A tryptophan in a loop of MmcQ, a protein from Enterobacterales, lay at the centre of the site, with a proline on one side and a pair of lysines on the other. The binder was a nanobody (VHH). All structures here were modelled, so every effect on binding is a prediction and not a measurement.

Target sequence: MNRQQLFEHISQTYQIEPDYPWKKHSEYAVLRHPRHRKWFALVFPLESHKLGLDAGPVVQVMNIKTHPELTGSLRQQHGVYPAYHMNKEHWISLTLENGLPDSEIIALLDDSFSLTF

Starting nanobody: QVQLVESGGGLVQPGGSLRLSCAASGFTVSDAAMNWYRQVPGQGLEWVTSIGYNGRTTYADSVKGRFTVSRDNPKSTVSLQMNSLKPEDTGVYYCMAEIDSSPFVEHWGQGTQVTVSS

The predicted pose of the binder on its target:
Amino acid sequence: MNRQQLFEHISQTYQIEPDYPWKKHSEYAVLRHPRHRKWFALVFPLESHKLGLDAGPVVQVMNIKTHPELTGSLRQQHGVYPAYHMNKEHWISLTLENGLPDSEIIALLDDSFSLTF
Amino acid sequence: QVQLVESGGGLVQPGGSLRLSCAASGFTVSDAAMNWYRQVPGQGLEWVTSIGYNGRTTYADSVKGRFTVSRDNPKSTVSLQMNSLKPEDTGVYYCMAEIDSSPFVEHWGQGTQVTVSS
Repeated sequence: MNRQQLFEHISQTYQIEPDYPWKKHSEYAVLRHPRHRKWFALVFPLESHKLGLDAGPVVQVMNIKTHPELTGSLRQQHGVYPAYHMNKEHWISLTLENGLPDSEIIALLDDSFSLTF
Repeated sequence: QVQLVESGGGLVQPGGSLRLSCAASGFTVSDAAMNWYRQVPGQGLEWVTSIGYNGRTTYADSVKGRFTVSRDNPKSTVSLQMNSLKPEDTGVYYCMAEIDSSPFVEHWGQGTQVTVSS
């Protein structure tokens, strides 16, 4: 899925719009719970080599929270990586395209929303 | 090093006013998103208001019309004007910054106590 499709899902399902707190990183989006404002997802462009890939374009990445006992197994899947710049025990990074099927990306996003409620 | 120091808390009667200040150092306040949170006894941490780097302000429903957030870039401070205070506004108020040099990181102050009681 692409970034626009993801944000449409979040808007329709949770009534939440992305927030952009960083001036010099205007494409870094934060998805927060409306009341306590904890992050349940971050969506940002990232150079592929920063995920440990040898070469490739800038990709759209989503960081989501997951159960720490599952992070190791999840990261064995294509398009799933140790979290970029966040706690790697509780967070993972997903590529939005050319990785997991859209339905699995949505399931992991929904799990992150529930874990951070 | 990033530092946030809140001040201006105290004891006030219902209907009164307080002005909180957050002194920021180690970054450019005008380039940051600045946030106020409060720890309310028995209710946990609650978002109060934010002011973005572009000056856009947002408020929790419980404080709209009573609280005003502002930023003084030359003084590197963010202020929270709290009017028409109620006992349910009692809590520890924290300043939080989201800074370009450390994206994905929340920078928190130590908090200032606000007590609204007769």

Numbering runs sequentially along each chain, not by an antibody scheme. At the start, the nanobody's CDR1 and CDR2 met the target loop from Pro21 to Lys23, its CDR3 reached from Trp22 across to Tyr84 and His85, and its framework rested against Arg37. Each design was made from, and compared with, the best so far, called the working design.

## Design 1: positions 53 and 98

Tyr53→Ser/Glu98→Asp, in CDR2 and CDR3, was predicted to be deleterious. Tyr53 had lain against target Pro21, Trp22 and Lys23, while Glu98 had touched Pro21 and Trp22 and formed a salt bridge with Arg32. The variant could not be placed reliably. Shorter side chains may have fallen short of these partners, but neither edit could be blamed alone.

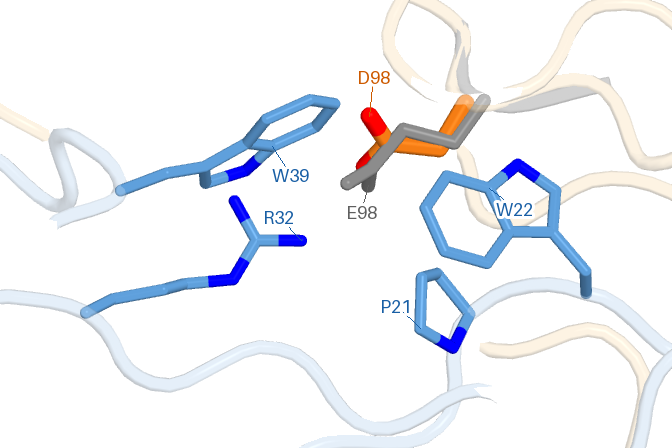
Glu98→Asp laid onto the earlier pose, with the old side chain gray, the new one orange, and target Pro21, Trp22, Arg32 and Trp39 blue. In every panel, a dashed line is a polar contact in that particular model; the text follows the consensus of the predictions, so the two can differ.

## Design 2: position 98

Glu98→Arg scored below the working design, still the starting sequence. The edit reversed the charge of a side chain that had paired with target Arg32. Repulsion between the arginines was a plausible cause, although no dependable pose emerged to show it.

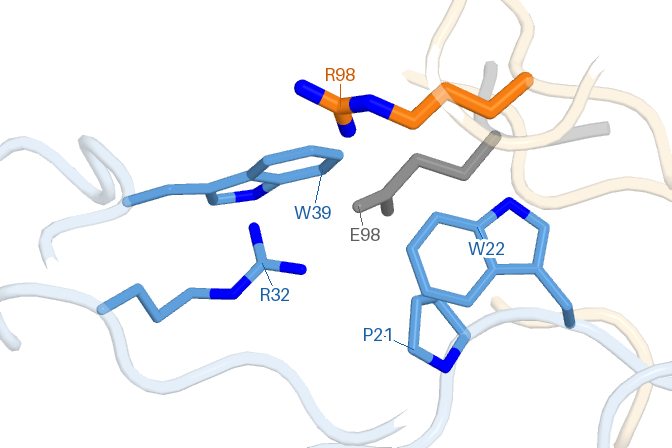
Glu98→Arg with target Pro21, Trp22, Arg32 and Trp39.

## Design 3: positions 99 and 100

With Ile99→Leu/Asp100→Gln in CDR3, the modelled interface deteriorated. Ile99 had only grazed target Trp22, but Asp100 had hydrogen-bonded to the backbone of Lys23 and Lys24 and made a backbone hydrogen bond with His25. A short carboxylate suits backbone NH groups in a lysine-rich loop, so its loss was the likelier cost. The edits were not separated, however, and the new pose was uncertain.

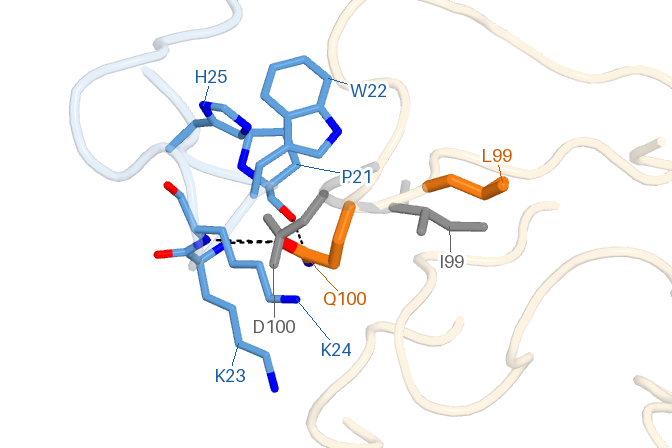
Ile99→Leu/Asp100→Gln beside the target loop from Pro21 to His25.

## Design 4: positions 52 and 53

Gly52→Lys/Tyr53→Phe in CDR2 was predicted to be strongly beneficial. Gly52 had made no lasting contact, whereas Lys52 formed a salt bridge with target Asp19. Phe53 kept an aromatic ring against Lys23, though in this model it lacked the tyrosine's contacts with Pro21 and Trp22. The new charge pair offered a natural explanation, but the gain belonged to the edits jointly. Both entered the working design.

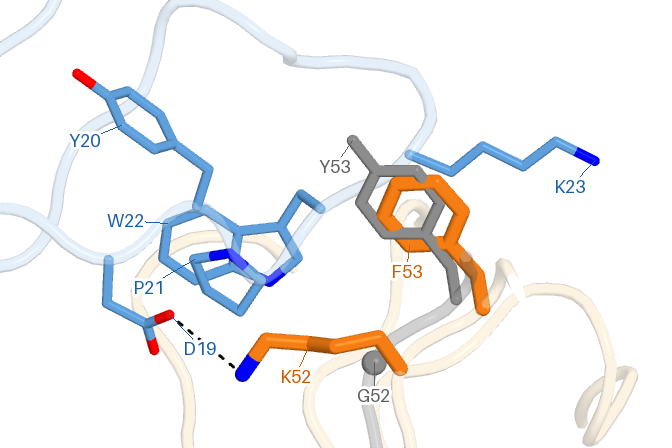
Gly52→Lys/Tyr53→Phe with the target stretch from Asp19 to Lys23.

## Design 5: positions 100 and 103

The CDR3 edits Asp100→Ile/Pro103→Leu scored below the new working design. The pose shifted, and Ile100, whose side chain cannot hydrogen-bond, settled against target Trp22, His25 and Tyr28, where Pro103 had been. Leu103 was left skimming His85, Met86 and Asn87. Binder Asp31 switched its salt bridge from target Lys23 to Lys24, and binder Tyr37 lost Arg37. Added hydrophobic bulk seemed to have displaced a loop that already fitted.

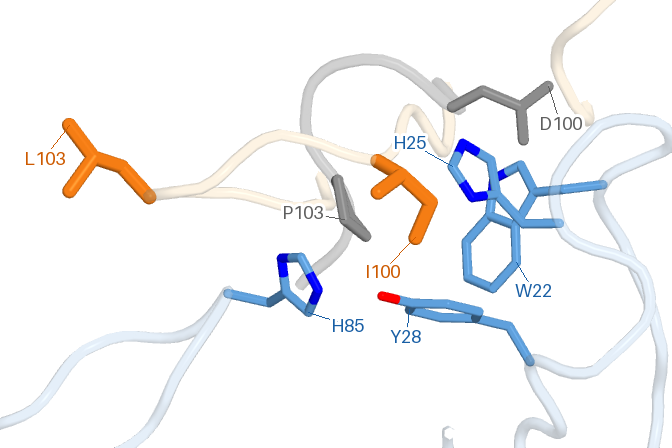
Asp100→Ile/Pro103→Leu, with the old binder laid onto the new pose, near target Trp22, His25, Tyr28 and His85.

## Design 6: position 104

Phe104→Val in CDR3 was predicted to be deleterious. The phenyl ring had sat among target Tyr28, Leu42, Phe44, Tyr84 and His85. Valine picked up Trp39 and Met86 but no longer reached Phe44 or Tyr84. Nearby, binder Pro103 lost target Tyr28 and binder Glu106 lost Trp39. A small branched side chain apparently filled this largely aromatic pocket less well.

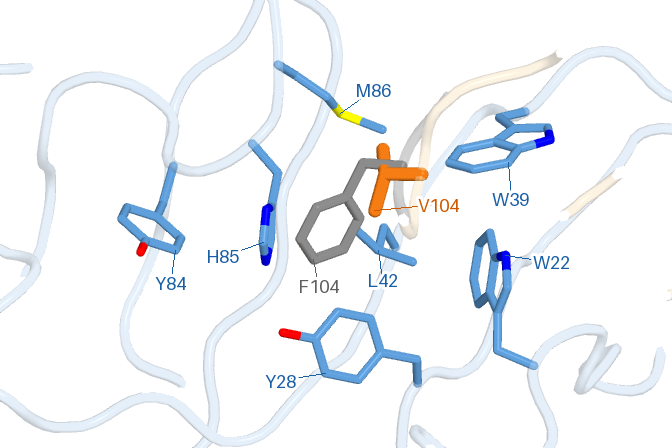
Phe104→Val among target Trp22, Tyr28, Trp39, Leu42, Tyr84, His85 and Met86.

## Design 7: positions 104 and 106

After Phe104→Ser/Glu106→Tyr in CDR3, the modelled interface deteriorated sharply. In the working design, Glu106 had formed a salt bridge with target Arg32 and had both leaned on and hydrogen-bonded to Trp39. The edits removed that charge together with the ring at 104, and no trustworthy pose remained. Either loss could have contributed.

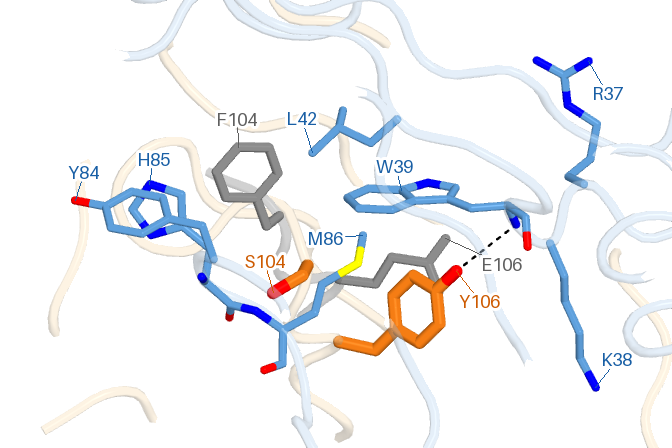
Phe104→Ser/Glu106→Tyr with target residues including Arg37, Trp39, Leu42, Tyr84 and His85.

## Design 8: position 100

Asp100→Pro scored far below the working design, and its placement was unresolved. Proline has no carboxylate to offer the backbone of target Lys23 and Lys24. It also lacks a backbone NH and restricts the chain, so it may have both broken the hydrogen bonding and bent CDR3.

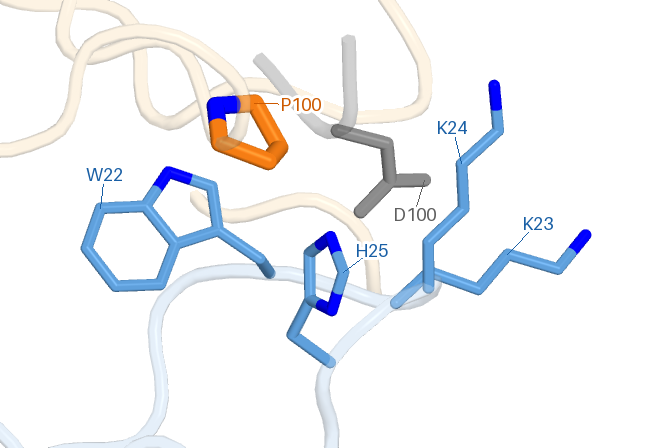
Asp100→Pro beside target Trp22, Lys23, Lys24 and His25.

## Design 9: positions 104 and 106

Phe104→Asn/Glu106→Asp was predicted to be strongly deleterious. Aspartate kept the charge that had paired with target Arg32, but with less reach, while asparagine offered a small polar amide to the pocket around Leu42 and Phe44. The new contacts could not be established. Loss of the ring was a reasonable suspect given the valine result, though its share here was unknown.

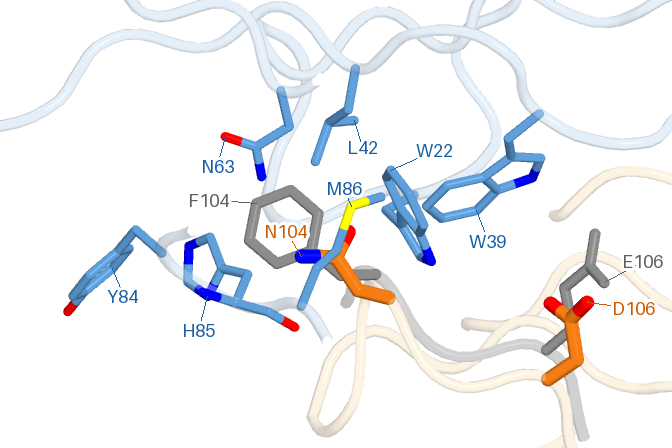
Phe104→Asn/Glu106→Asp with target residues including Trp22, Trp39, Leu42, Tyr84 and His85.

## Design 10: position 53

With Phe53→Asp in CDR2, the design scored far below the working one. Phe53 had rested on target Lys23, and although an acid might seem a good partner for lysine, the variant found no convincing pose. The position probably needed a broad nonpolar face against the lysine's carbon chain, which both tyrosine and phenylalanine had supplied.

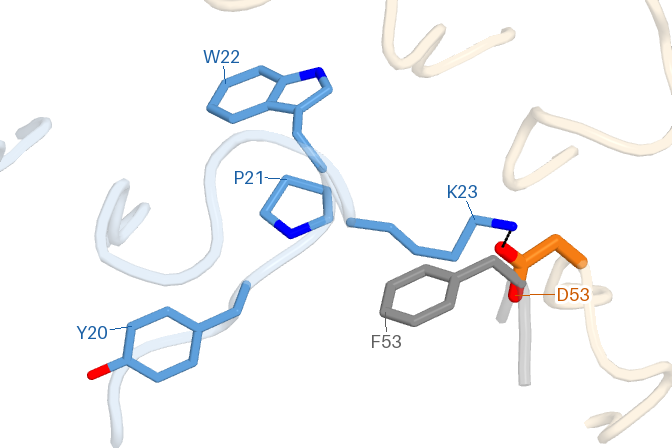
Phe53→Asp with target Tyr20, Pro21, Trp22 and Lys23.

## Design 11: position 33

Ala33→Ser in CDR1 improved the modelled interface. Serine stayed against target Pro21, as alanine had, and added a hydrogen bond to that residue's backbone. The hydroxyl appeared to satisfy a nearby carbonyl at little cost in space. Ser33 was carried forward in the working design.

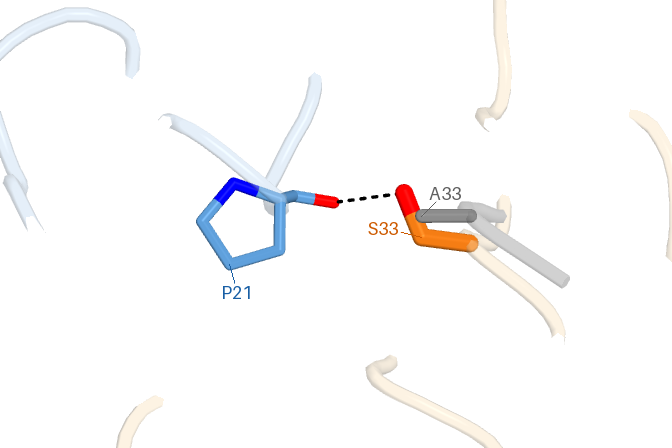
Ala33→Ser next to target Pro21.

## Design 12: positions 52 and 103

Lys52→Met/Pro103→Phe, in CDR2 and CDR3, was predicted to be highly deleterious. Methionine removed a positive charge that had sat close to target Arg37, but also gave up the salt bridge with Asp19. Phenylalanine replaced a compact proline nestled against Trp22, His25 and Tyr28. Without a credible pose, the lost charge pair could not be distinguished from possible crowding at 103.

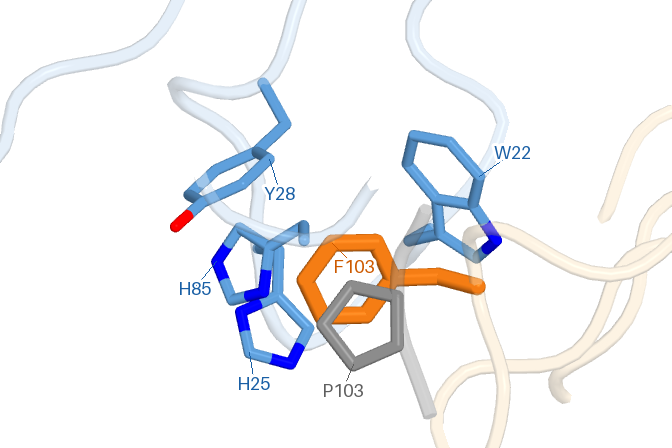
Pro103→Phe with target Trp22, His25, Tyr28 and His85.

## Design 13: position 104

Phe104→Tyr scored below the working design. The tyrosine hydrogen-bonded to target His25, gained Trp22 and Trp39, and made a backbone-to-backbone hydrogen bond with His85, but it left Leu42, Phe44 and Tyr84. Among other changes, binder Asp31 lost its salt bridge with target Lys23, and binder Lys52 came near the like charge of Arg32. The hydroxyl seemed to draw the ring out of the nonpolar pocket, a cost the new hydrogen bonds did not repay.

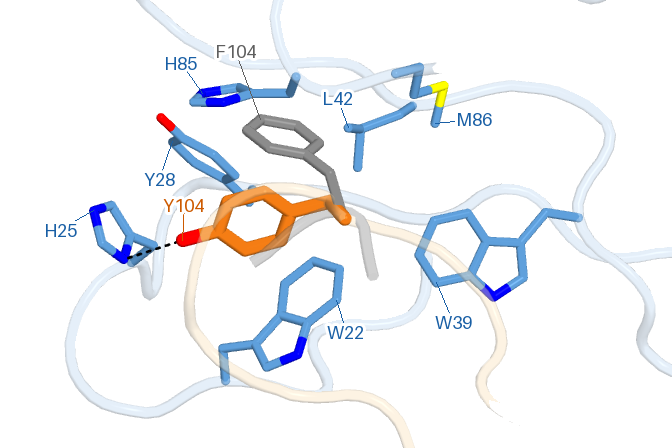
Phe104→Tyr among target Trp22, His25, Tyr28, Trp39, Leu42, His85 and Met86.

## Design 14: positions 28 and 98

Thr28→Ile/Glu98→Leu, in CDR1 and CDR3, was predicted to be beneficial. Leu98 gave up the salt bridge with target Arg32, kept Pro21 and Trp22, and added Trp39. Target Trp22 also gained a backbone hydrogen bond with binder Ile99 and contact with Phe104, while binder Lys52 no longer sat close to Arg37.

Binder residue 28 had no persistent contact before or after. Nonpolar packing against the tryptophans was therefore the likelier cause, although Leu98 was never tested alone. Both edits joined the working design.

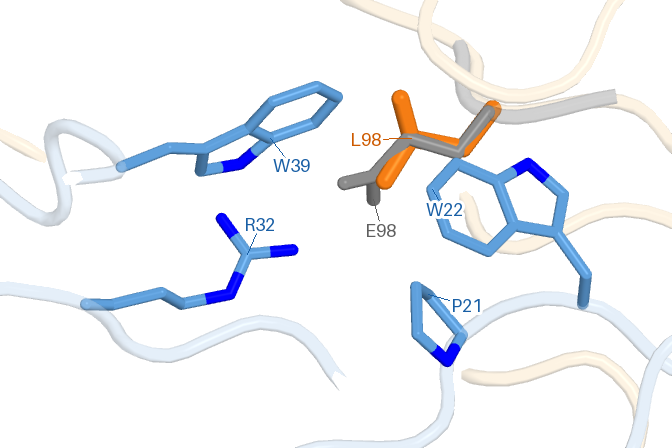
Glu98→Leu with target Pro21, Trp22, Arg32 and Trp39.

## Design 15: position 33

Ser33→Tyr was predicted to be roughly neutral. Tyrosine traded the hydrogen bond to the backbone of target Pro21 for one to Asp19, and spread its ring over Asp19, Pro21 and Arg32. Gains and losses apparently balanced, and the working design kept serine.

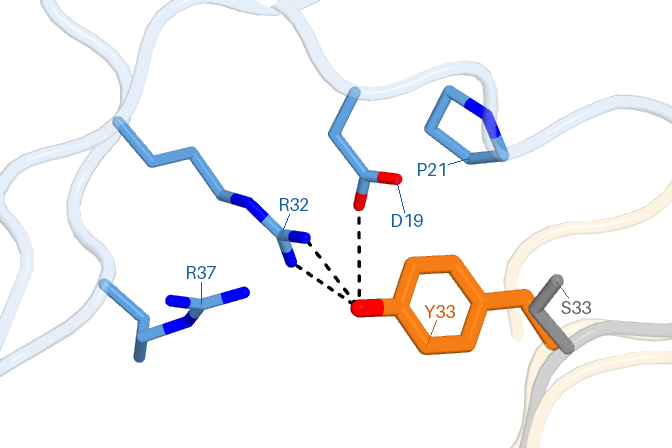
Ser33→Tyr with target Asp19, Pro21, Arg32 and Arg37.

## Design 16: positions 98 and 100

With Leu98→Asp/Asp100→Glu, the modelled interface deteriorated. Asp98 formed a salt bridge with target Arg32, as did binder Glu106, but lacked leucine's contact with Trp39. Glu100 still held the backbone of Lys23 and Lys24 and also hydrogen-bonded to His25. However, target Trp22 lost its links to binder Ile99 and Phe104, and Lys52 again approached target Arg37. The polar gains seemed not to offset these changes, though neither edit was isolated.

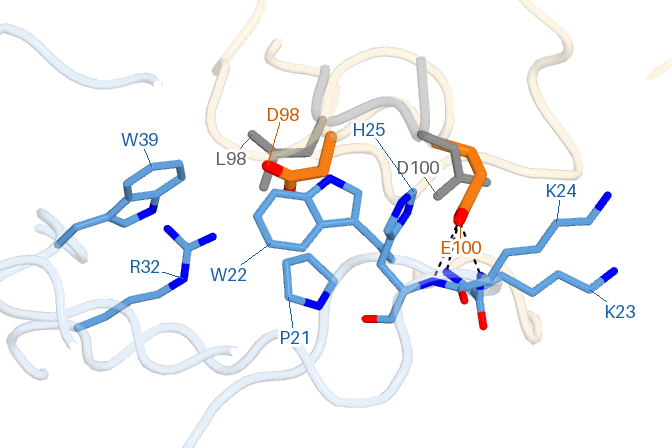
Leu98→Asp/Asp100→Glu with target Pro21 through His25, Arg32 and Trp39.

## Design 17: position 103

Pro103→Glu scored far below the working design. Proline had fitted against target Trp22, His25 and Tyr28, whereas glutamate merely brushed His85. Binder Asp100 rearranged its contacts, and Phe104 touched His25 while losing Leu42 and Phe44. This suggested that proline both covered the aromatic patch and held CDR3 in a shape that seated its neighbour.

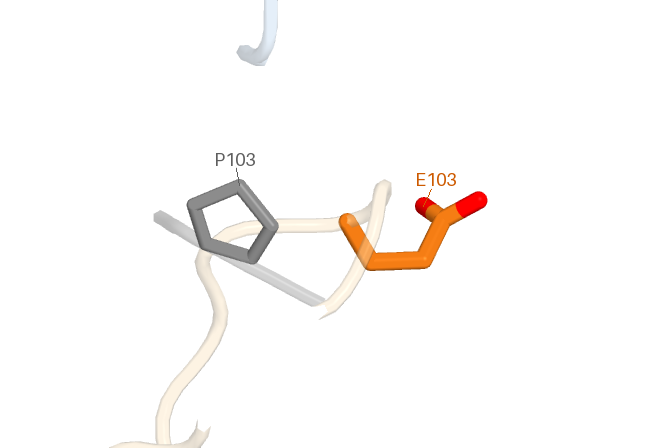
Pro103→Glu, with the old binder laid onto the new pose and no target residue near enough to draw.

## Design 18: position 98

Leu98→Trp was predicted to be deleterious. Tryptophan touched target Pro21, Trp22 and Trp39, just as leucine had, so its own contacts did not explain the result. Binder Phe104 gained Trp39, but Ile99 lost its backbone hydrogen bond with Trp22, hinting that the larger ring had nudged CDR3 out of place.

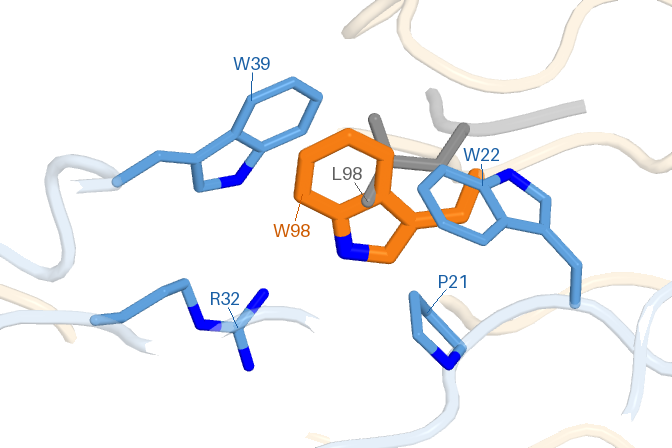
Leu98→Trp with target Pro21, Trp22, Arg32 and Trp39.

## The final design

The best design overall was design 14, which carried Thr28→Ile/Ala33→Ser/Gly52→Lys/Tyr53→Phe/Glu98→Leu. It scored far above the starting nanobody, and its interface was predicted with confidence.

Final sequence: QVQLVESGGGLVQPGGSLRLSCAASGFIVSDASMNWYRQVPGQGLEWVTSIKFNGRTTYADSVKGRFTVSRDNPKSTVSLQMNSLKPEDTGVYYCMALIDSSPFVEHWGQGTQVTVSS

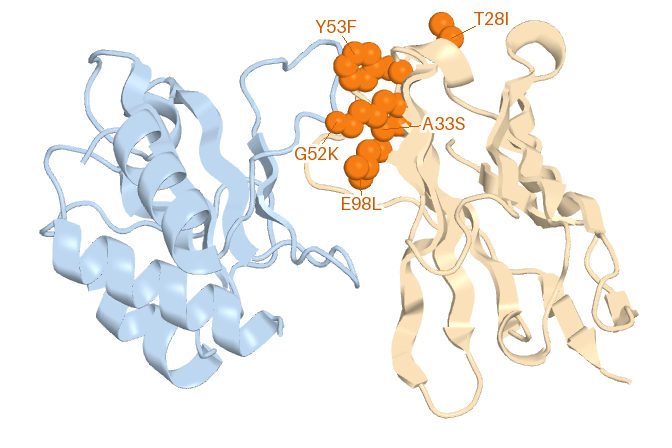
The whole final complex, with the target pale blue, the binder pale orange and the side chains that differ from the start as orange spheres.

## What MmcQ wants from a binder

The predictions favored a CDR3 fitted closely around target Trp22. That meant a short acid at binder position 100 for the backbone of Lys23 and Lys24, proline at 103 against Trp22, His25 and Tyr28, and phenylalanine at 104 reaching Leu42, Phe44 and Tyr84. At 98, the best design had a medium-sized nonpolar side chain against Pro21, Trp22 and Trp39 in place of a salt bridge.

Outside CDR3, the models favored lysine at 52 facing target Asp19, together with an aromatic ring at 53, which in the final complex covered Pro21, Trp22 and Lys23. A hydrogen-bond donor suited position 33, where serine and tyrosine did about equally well. Binder Asp31, Trp47 and Glu106 completed the interface at target Lys23, Arg37 and Trp39, respectively.

The predictions disfavored an acid at 53 or 103, arginine or tryptophan at 98, proline at 100, and a smaller or more polar residue at 104. Every design that replaced Asp100, Pro103 or Phe104 scored lower, even when the edit was conservative. New polar contacts were favored where they left this core packing intact.